Mutating a minibinder against a shark and ray NLRP3-like protein

The target was NACHT, LRR and PYD domains-containing protein 3-like, from Elasmobranchii.

Target sequence: MDSDEHVRILQSLSDQLGRNELGDSGVKLVSAALGNPDCKIQELGLWDNDLTDSCTDYLSTALSTNRSLTELNLGKNKLGDSGVKLLSAALRNPDCKIQKLHLDDVGLTDSCTEDLVSALSTNRSLTDLNLGLNSFTDRSVPALRSLILTRRSLKRIWLMGNRFSSNGKRHVESLRESRPGLSVGV

Starting minibinder: MSKMEKEMLKIAKKKAKKYGKNLLYKLEQYVDYLFENNEEFVETFDEDEDDYDKAEKFIDELIKKLR

This is the structural model for those sequences.
């Protein structure tokens, strides 16, 4: 399948993506198209598509090379803490264009927080990050505060539906005082 | 506000009553977020605005995660 054919297939899938059940074959096709240097897809929605770590190698490779995506929705999939590994190379790439990243309800715990901060440590493209409906606790608050304070491009972070105490929530919300215009949902 | 969003908020109010105002606030904020920011979610639920059983199941799932 040549590069023009890959681009046409991905553009057709992008028009129809949503609550489609892609399966392994669909993720492989999407990944091949994303990895094409001529890819022009800017928004990819894989929300609620039964993705697990069994399909993530294809997607991880494609995301590490893709330079067209500005929005990626991986929410409501059972990625687990390994989902941060899926995105690490892409987010570290200085040419990364991803601005909006949805990782809500993907099974994240405090075990991935250091990896998440590391993956984002040099990223300058991300403006919106949804980490809602995961299992972060107050143990992650210092690292999440550090992430928000050092990622100056980040304008919006959603952390609702995690397991923060009232005190943890206040510590995250107080970042608005240091970052004018920051939107924090906790 | 779409008919489905209004219905989900009605369901949320009814079901959250016994759990208190904090849960209702979280539900309202997250439902509003999804309708504003998740095109795949909107497409899924706006396709059949009268499927209240689907909406109720989704709200039940959110309550389990937000409690």
């Amino acid at each position: 399948m040549d590069s023009d054919e890959h681009v046409r297939i991905l553009q057709s899938l992008s028009d129809q993506l949503g609550r489609n059940e892609l399966g392994d074959s669909g993720v492989k096709l999407v990944s091949a198209a994303l990895g094409n240097p001529d890819c022009k897809i800017q928004e990819l929605g894989l929300w609620d598509n039964d993705l697990t770590d069994s399909c993530t190698d294809y997607l991880s490779t494609a995301l590490s090379t893709n330079r067209s995506l500005t929005e990626l929705n991986l929410g409501k999939n059972k990625l687990g803490d390994s989902g941060v590994k899926l995105l690490s190379a892409a987010l570290r790439n200085p040419d990364c264009k991803i601005q909006k990243l949805h990782l809500d309800d993907v099974g994240l715990t405090d075990s991935c927080t250091e990896d998440l901060v590391s993956a984002l440590s040099t990223n300058r493209s991300l403006t919106d990050l949804n980490l809602g409906l995961n299992s972060f606790t107050d143990r992650s608050v210092p690292a999440l505060r550090s992430l928000i304070l050092t990622r100056r491009s980040l304008k919006r972070i959603w952390l609702m539906g995690n397991r923060f105490s009232s005190n943890g929530k206040r510590h995250v919300e107080s970042l608005r005082e240091s970052r004018p215009g920051l939107s924090v949902g906790v | 506000m779409s008919k489905m969003e209004k219905e989900m908020l009605k369901i949320a109010k009814k079901k959250a009553k016994k759990y208190g105002k904090n849960l209702l606030y979280k539900l309202e904020q997250y439902v509003d977020y999804l309708f504003e920011n998740n095109e795949e979610f909107v497409e899924t639920f706006d396709e059949d605005e009268d499927d209240y059983d689907k909406a109720e199941k989704f709200i039940d799932e959110l309550i389990k995660k937000l409690r």

All structures and binding changes here were predicted by computer, and none was measured.

1. Changing binder threonine 44 to aspartate was predicted to be neutral for binding. Thr44, on helix 3, rested against target Arg19, and the aspartate did the same. A carboxylate beside an arginine can form a salt bridge, but none appeared here. The starting design remained the baseline.

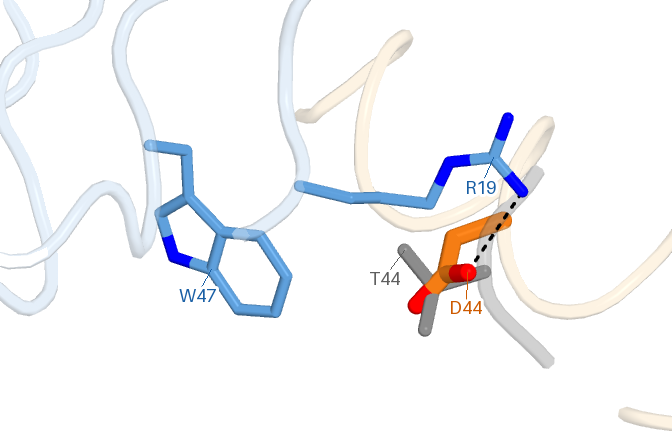
Threonine 44 to aspartate beside target Arg19 and Trp47, with the old side chain in gray, the new one in orange and target residues in blue. Only one of the repeated predictions is pictured each time, with dashes for its possible hydrogen bonds; the text counts only contacts that most of the models share.

2. With lysine 26 to glutamate and arginine 67 to lysine, the computed verdict was improved binding. Lys26, on helix 2, had leaned on target Met160 while sitting near the like charge of target Lys169. Glu26 formed a salt bridge with that lysine, whereas the terminal Lys67 only grazed target Arg163. Binder Tyr30 and Leu66 also gained packing against target Asp104 and Gly161, respectively, and the backbone of binder Lys65 hydrogen-bonded to Arg163. Turning repulsion into attraction seemed the likeliest explanation, although neither mutation was tested alone. Both entered the baseline.

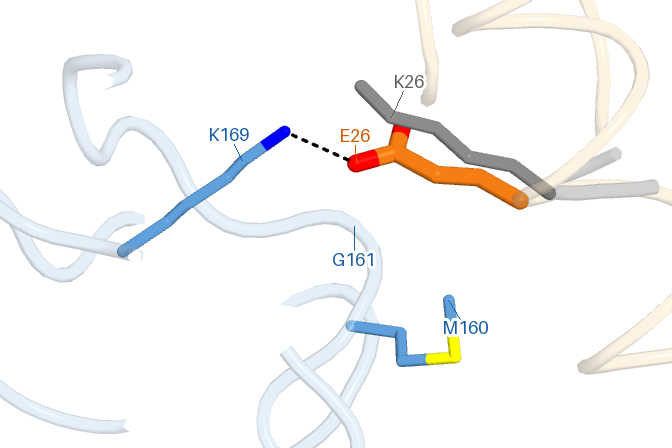
Lysine 26 to glutamate, with target Met160, Gly161 and Lys169.

3. Introduced into the binder, asparagine 22 to glutamate left the predicted affinity about the same. Asn22 had no lasting contact with the target, while Glu22 made a salt bridge to target Lys169, and binder Thr44 lost its packing against target Arg19. Since Lys169 already had a partner in binder Glu26, a second acid may have had little to add. The mutation was not kept.

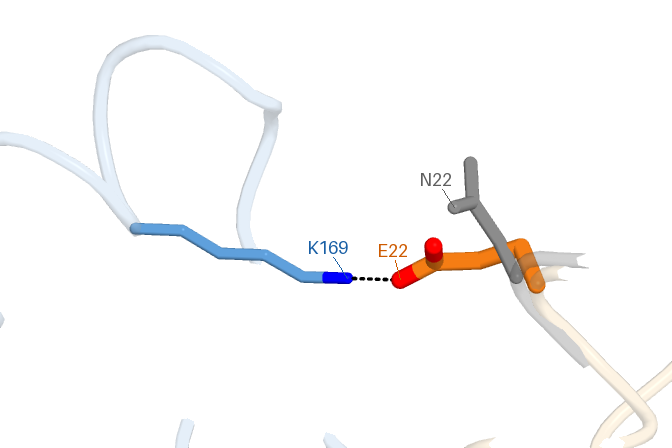
Asparagine 22 to glutamate, with target Lys169.

4. In the presence of tyrosine 30 to tryptophan and lysine 65 to tryptophan, modelled binding appeared greatly diminished. Tyr30 had hydrogen-bonded to target Asp104, Lys65 on helix 4 had paired with target Asp105, and both had lain against target Leu133. The candidate could not be placed reliably on the target, so its new contacts were unknown. Two bulky indoles probably suited this acidic patch poorly, but either might have done most of the damage. Both were discarded.

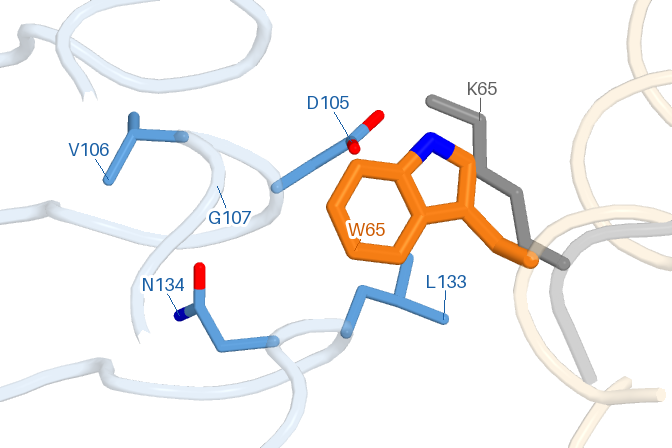
Lysine 65 to tryptophan, overlaid on the earlier pose, with target Asp105, Leu133 and their neighbours.

5. Tyrosine 33 to asparagine was predicted to be neutral for binding relative to the baseline. Tyr33, on helix 2, had hydrogen-bonded to target His102 and Asn130 and lain against Asn130 and Trp158. The much shorter asparagine held no stable contact, and the binder shifted on the target. The contacts did not explain why this loss cost so little. Tyr33 stayed.

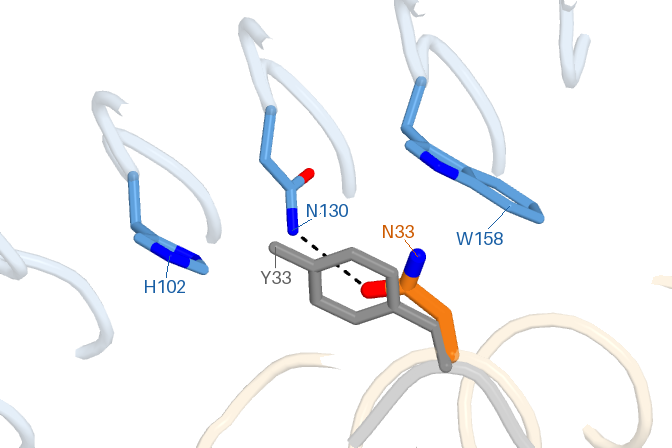
Tyrosine 33 to asparagine, with target His102, Asn130 and Trp158.

6. The candidate carrying phenylalanine 58 to aspartate and lysine 65 to aspartate was expected to associate far less readily than the baseline. Phe58, on helix 4, had sat against target Trp47 and Lys76, and Lys65 had supplied the salt bridge to target Asp105. No dependable bound arrangement emerged. Plausibly one aspartate removed aromatic packing and the other set acid against acid, though their effects could not be separated. Neither was retained.

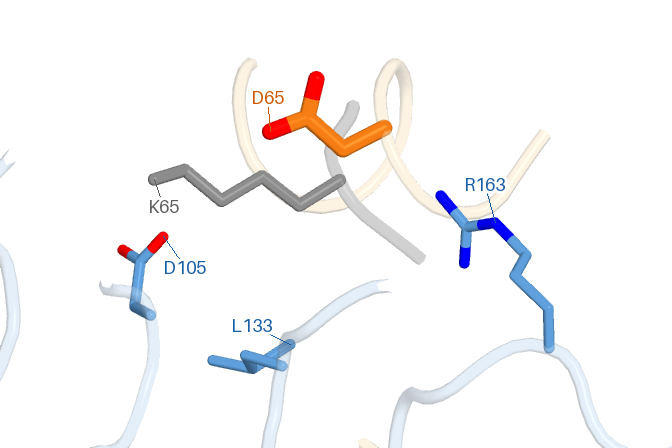
Lysine 65 to aspartate, overlaid on the earlier pose, with target Asp105, Leu133 and Arg163.

7. The phenylalanine 41 to tyrosine change badly hurt predicted binding. Phe41, on helix 3, had packed against target Trp47, and with tyrosine the binder's position became uncertain. The only chemical difference was a hydroxyl, which suggested that the site lacked either room or a hydrogen-bond partner for a polar ring tip. The baseline kept Phe41.

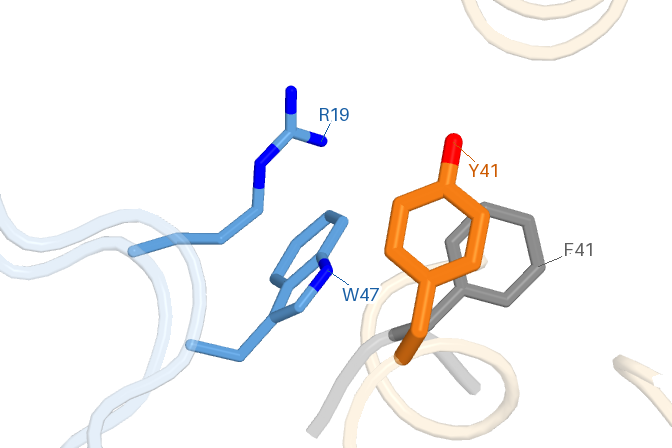
Phenylalanine 41 to tyrosine, with target Arg19 and Trp47.

8. When leucine 34 to arginine and phenylalanine 41 to threonine were introduced, the prediction was severely impaired binding. Leu34 had only brushed target Asp104, and without a trustworthy complex there was no telling whether arginine reached it. Threonine could hardly replace a phenyl ring against target Trp47, which fitted the sensitivity seen in candidate 7, but a charge at position 34 might also have disturbed the binder's own packing. Both were dropped.

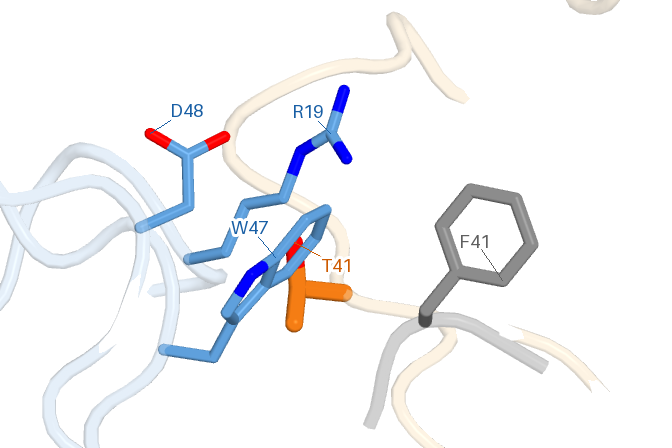
Phenylalanine 41 to threonine, overlaid on the earlier pose, with target Arg19, Trp47 and Asp48.

9. Together, leucine 34 to tyrosine and leucine 66 to phenylalanine gave a computed affinity that was heavily compromised. Leu34 had made glancing contact with target Asp104, and Leu66, on helix 4, had nestled against target Gly161. The candidate had no convincing docked position. Larger, stiffer rings may have crowded the interface or the binder's core, but the old contacts did not identify a culprit. Both leucines stayed.

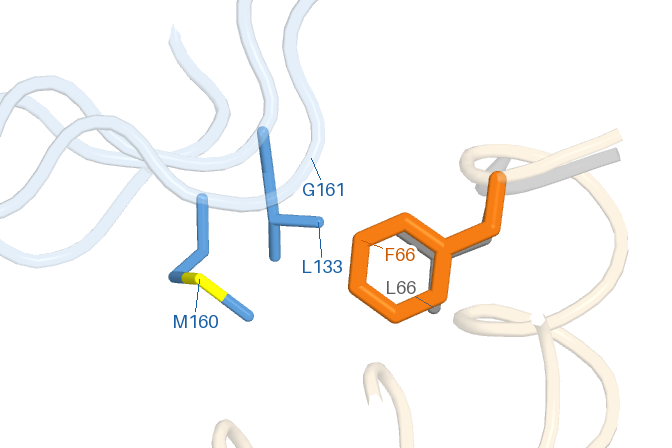
Leucine 66 to phenylalanine, with target Leu133, Met160 and Gly161.

10. With tyrosine 25 to isoleucine, modelled binding appeared unaffected. Tyr25, on helix 2, had rested on target Met160, whereas Ile25 made no persistent contact. Binder Glu26 gained a hydrogen bond to the backbone of target Gly161, and binder Lys65 lost its backbone bond to target Arg163. The ring therefore looked dispensable, but the baseline was unchanged.

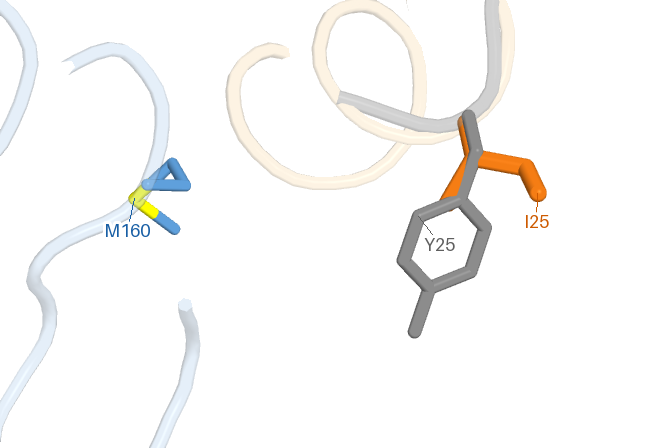
Tyrosine 25 to isoleucine, with target Met160.

11. Phenylalanine 41 to serine plus phenylalanine 45 to tyrosine was predicted to be strongly detrimental to binding. Phe41 had lain against target Trp47, while Phe45, a helical turn away, had scarcely reached target Arg19. The new side chains could not be located with confidence. Every candidate lacking Phe41 had fared badly, making its loss the leading suspect, although Tyr45 might have contributed. Neither mutation went forward.

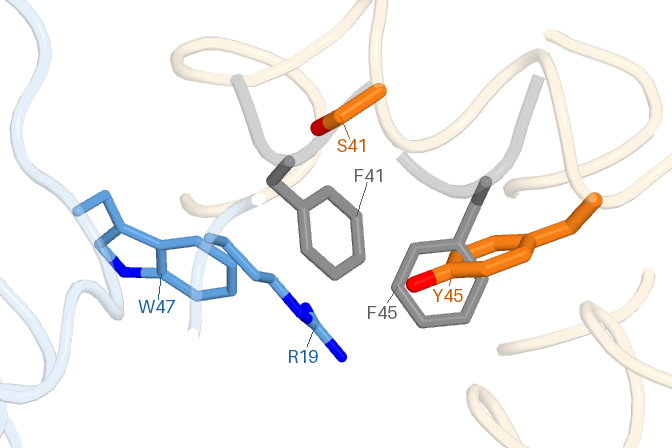
Phenylalanine 41 to serine and phenylalanine 45 to tyrosine, overlaid on the earlier pose, with target Arg19 and Trp47.

12. The candidate with glutamate 40 to aspartate and glutamate 47 to serine was expected to associate about as readily as the baseline. Both acids at position 40 fitted against target Gly45 and Trp47, and shortening the side chain moved its hydrogen bond from the backbone of Gly45 to that of Trp47, apparently an even trade. Binder position 47 had no regular target partner in either form. Neither mutation was adopted.

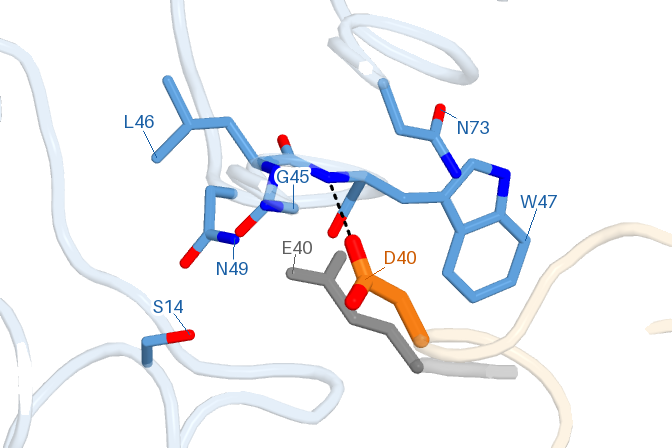
Glutamate 40 to aspartate, with target Gly45, Trp47, Asn73 and nearby residues.

13. Changing glutamate 39 to lysine helped predicted binding. Glu39, on helix 3, had sat close to the like charge of target Glu43, and Lys39 formed a salt bridge with it. Because this mutation came alone, the gain belonged to it, most likely through replacing a repulsive pair with an attractive one. Lys39 joined the baseline.

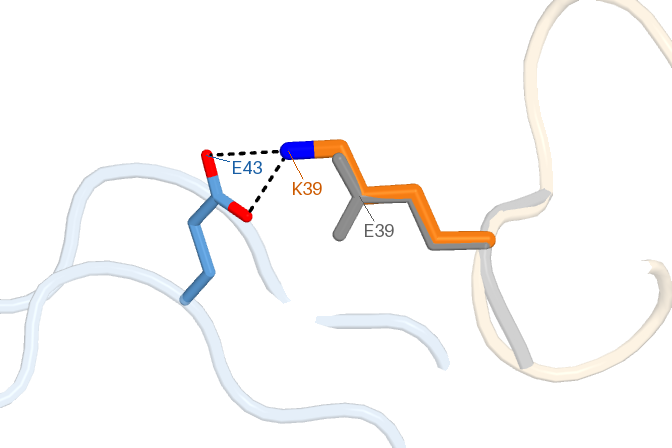
Glutamate 39 to lysine, with target Glu43.

14. For tyrosine 25 to lysine with threonine 44 to lysine, the computed verdict was better binding. Thr44 had by then only skimmed target Gly18, whereas Lys44 lay against target Trp47 and made a salt bridge with target Asp48. Lysine suits such a site, offering a hydrocarbon stem to the ring and a positive tip to the acid, which the aspartate of candidate 1 could not. Position 25 exchanged packing on target Met160 for a faint touch on target Glu173. Elsewhere, binder Glu26 hydrogen-bonded to the target's Gly161 backbone, and binder Tyr33 and Asn37 gained packing against target His102 and Trp158, respectively. Lys44 looked like the main contributor but was never tested alone. Both lysines were carried forward.

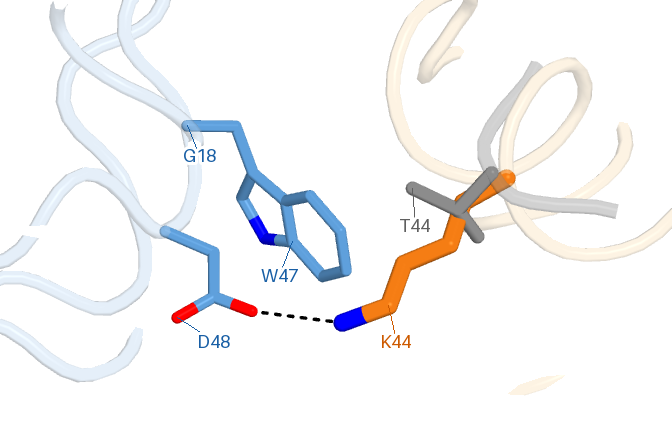
Threonine 44 to lysine, with target Gly18, Trp47 and Asp48.

15. Introduced into the binder, glutamate 43 to lysine and aspartate 48 to leucine gave a far lower predicted affinity. Neither original residue, on helix 3 and in the following loop, had consistently touched the target, and the candidate found no reliable placement. The contacts offered no explanation, though an effect on the binder's own fold was possible. Both mutations were rejected.

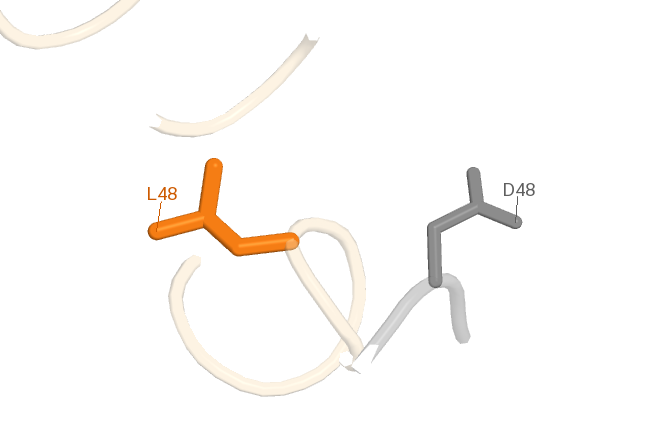
Binder aspartate 48 to leucine, overlaid on the earlier pose, with no target residue near enough to draw.

The best design was candidate 14, predicted to bind far better than the start. It carried tyrosine 25 to lysine, lysine 26 to glutamate, glutamate 39 to lysine, threonine 44 to lysine and arginine 67 to lysine.

Final sequence: MSKMEKEMLKIAKKKAKKYGKNLLKELEQYVDYLFENNKEFVEKFDEDEDDYDKAEKFIDELIKKLK

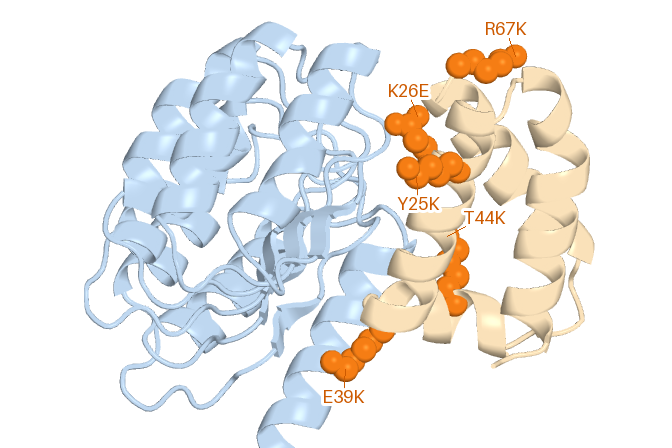
The final complex, with the target in pale blue, the binder in pale orange and side chains that differ from the start as orange spheres.

The predictions favored complementary charges: an acid at binder position 26 facing target Lys169, and lysines at 39, 44 and 65 facing target Glu43, Asp48 and Asp105, respectively. They also favored keeping binder Phe41 and Phe58 against target Trp47, binder Tyr30 against target Asp104 and Leu133, and binder Leu66 against target Leu133 and Gly161, although of those four only Phe41 was tested alone. Position 40 accepted either acid, and the rings at 25 and 33 were replaceable.

The things to avoid were like charges across the interface, polar replacements for Phe41 and, on the evidence of paired mutations, bulkier rings at 30, 34, 65 and 66. Changing binder Glu43 and Asp48 together was also costly in the predictions, so lack of target contact did not make a position safe to mutate.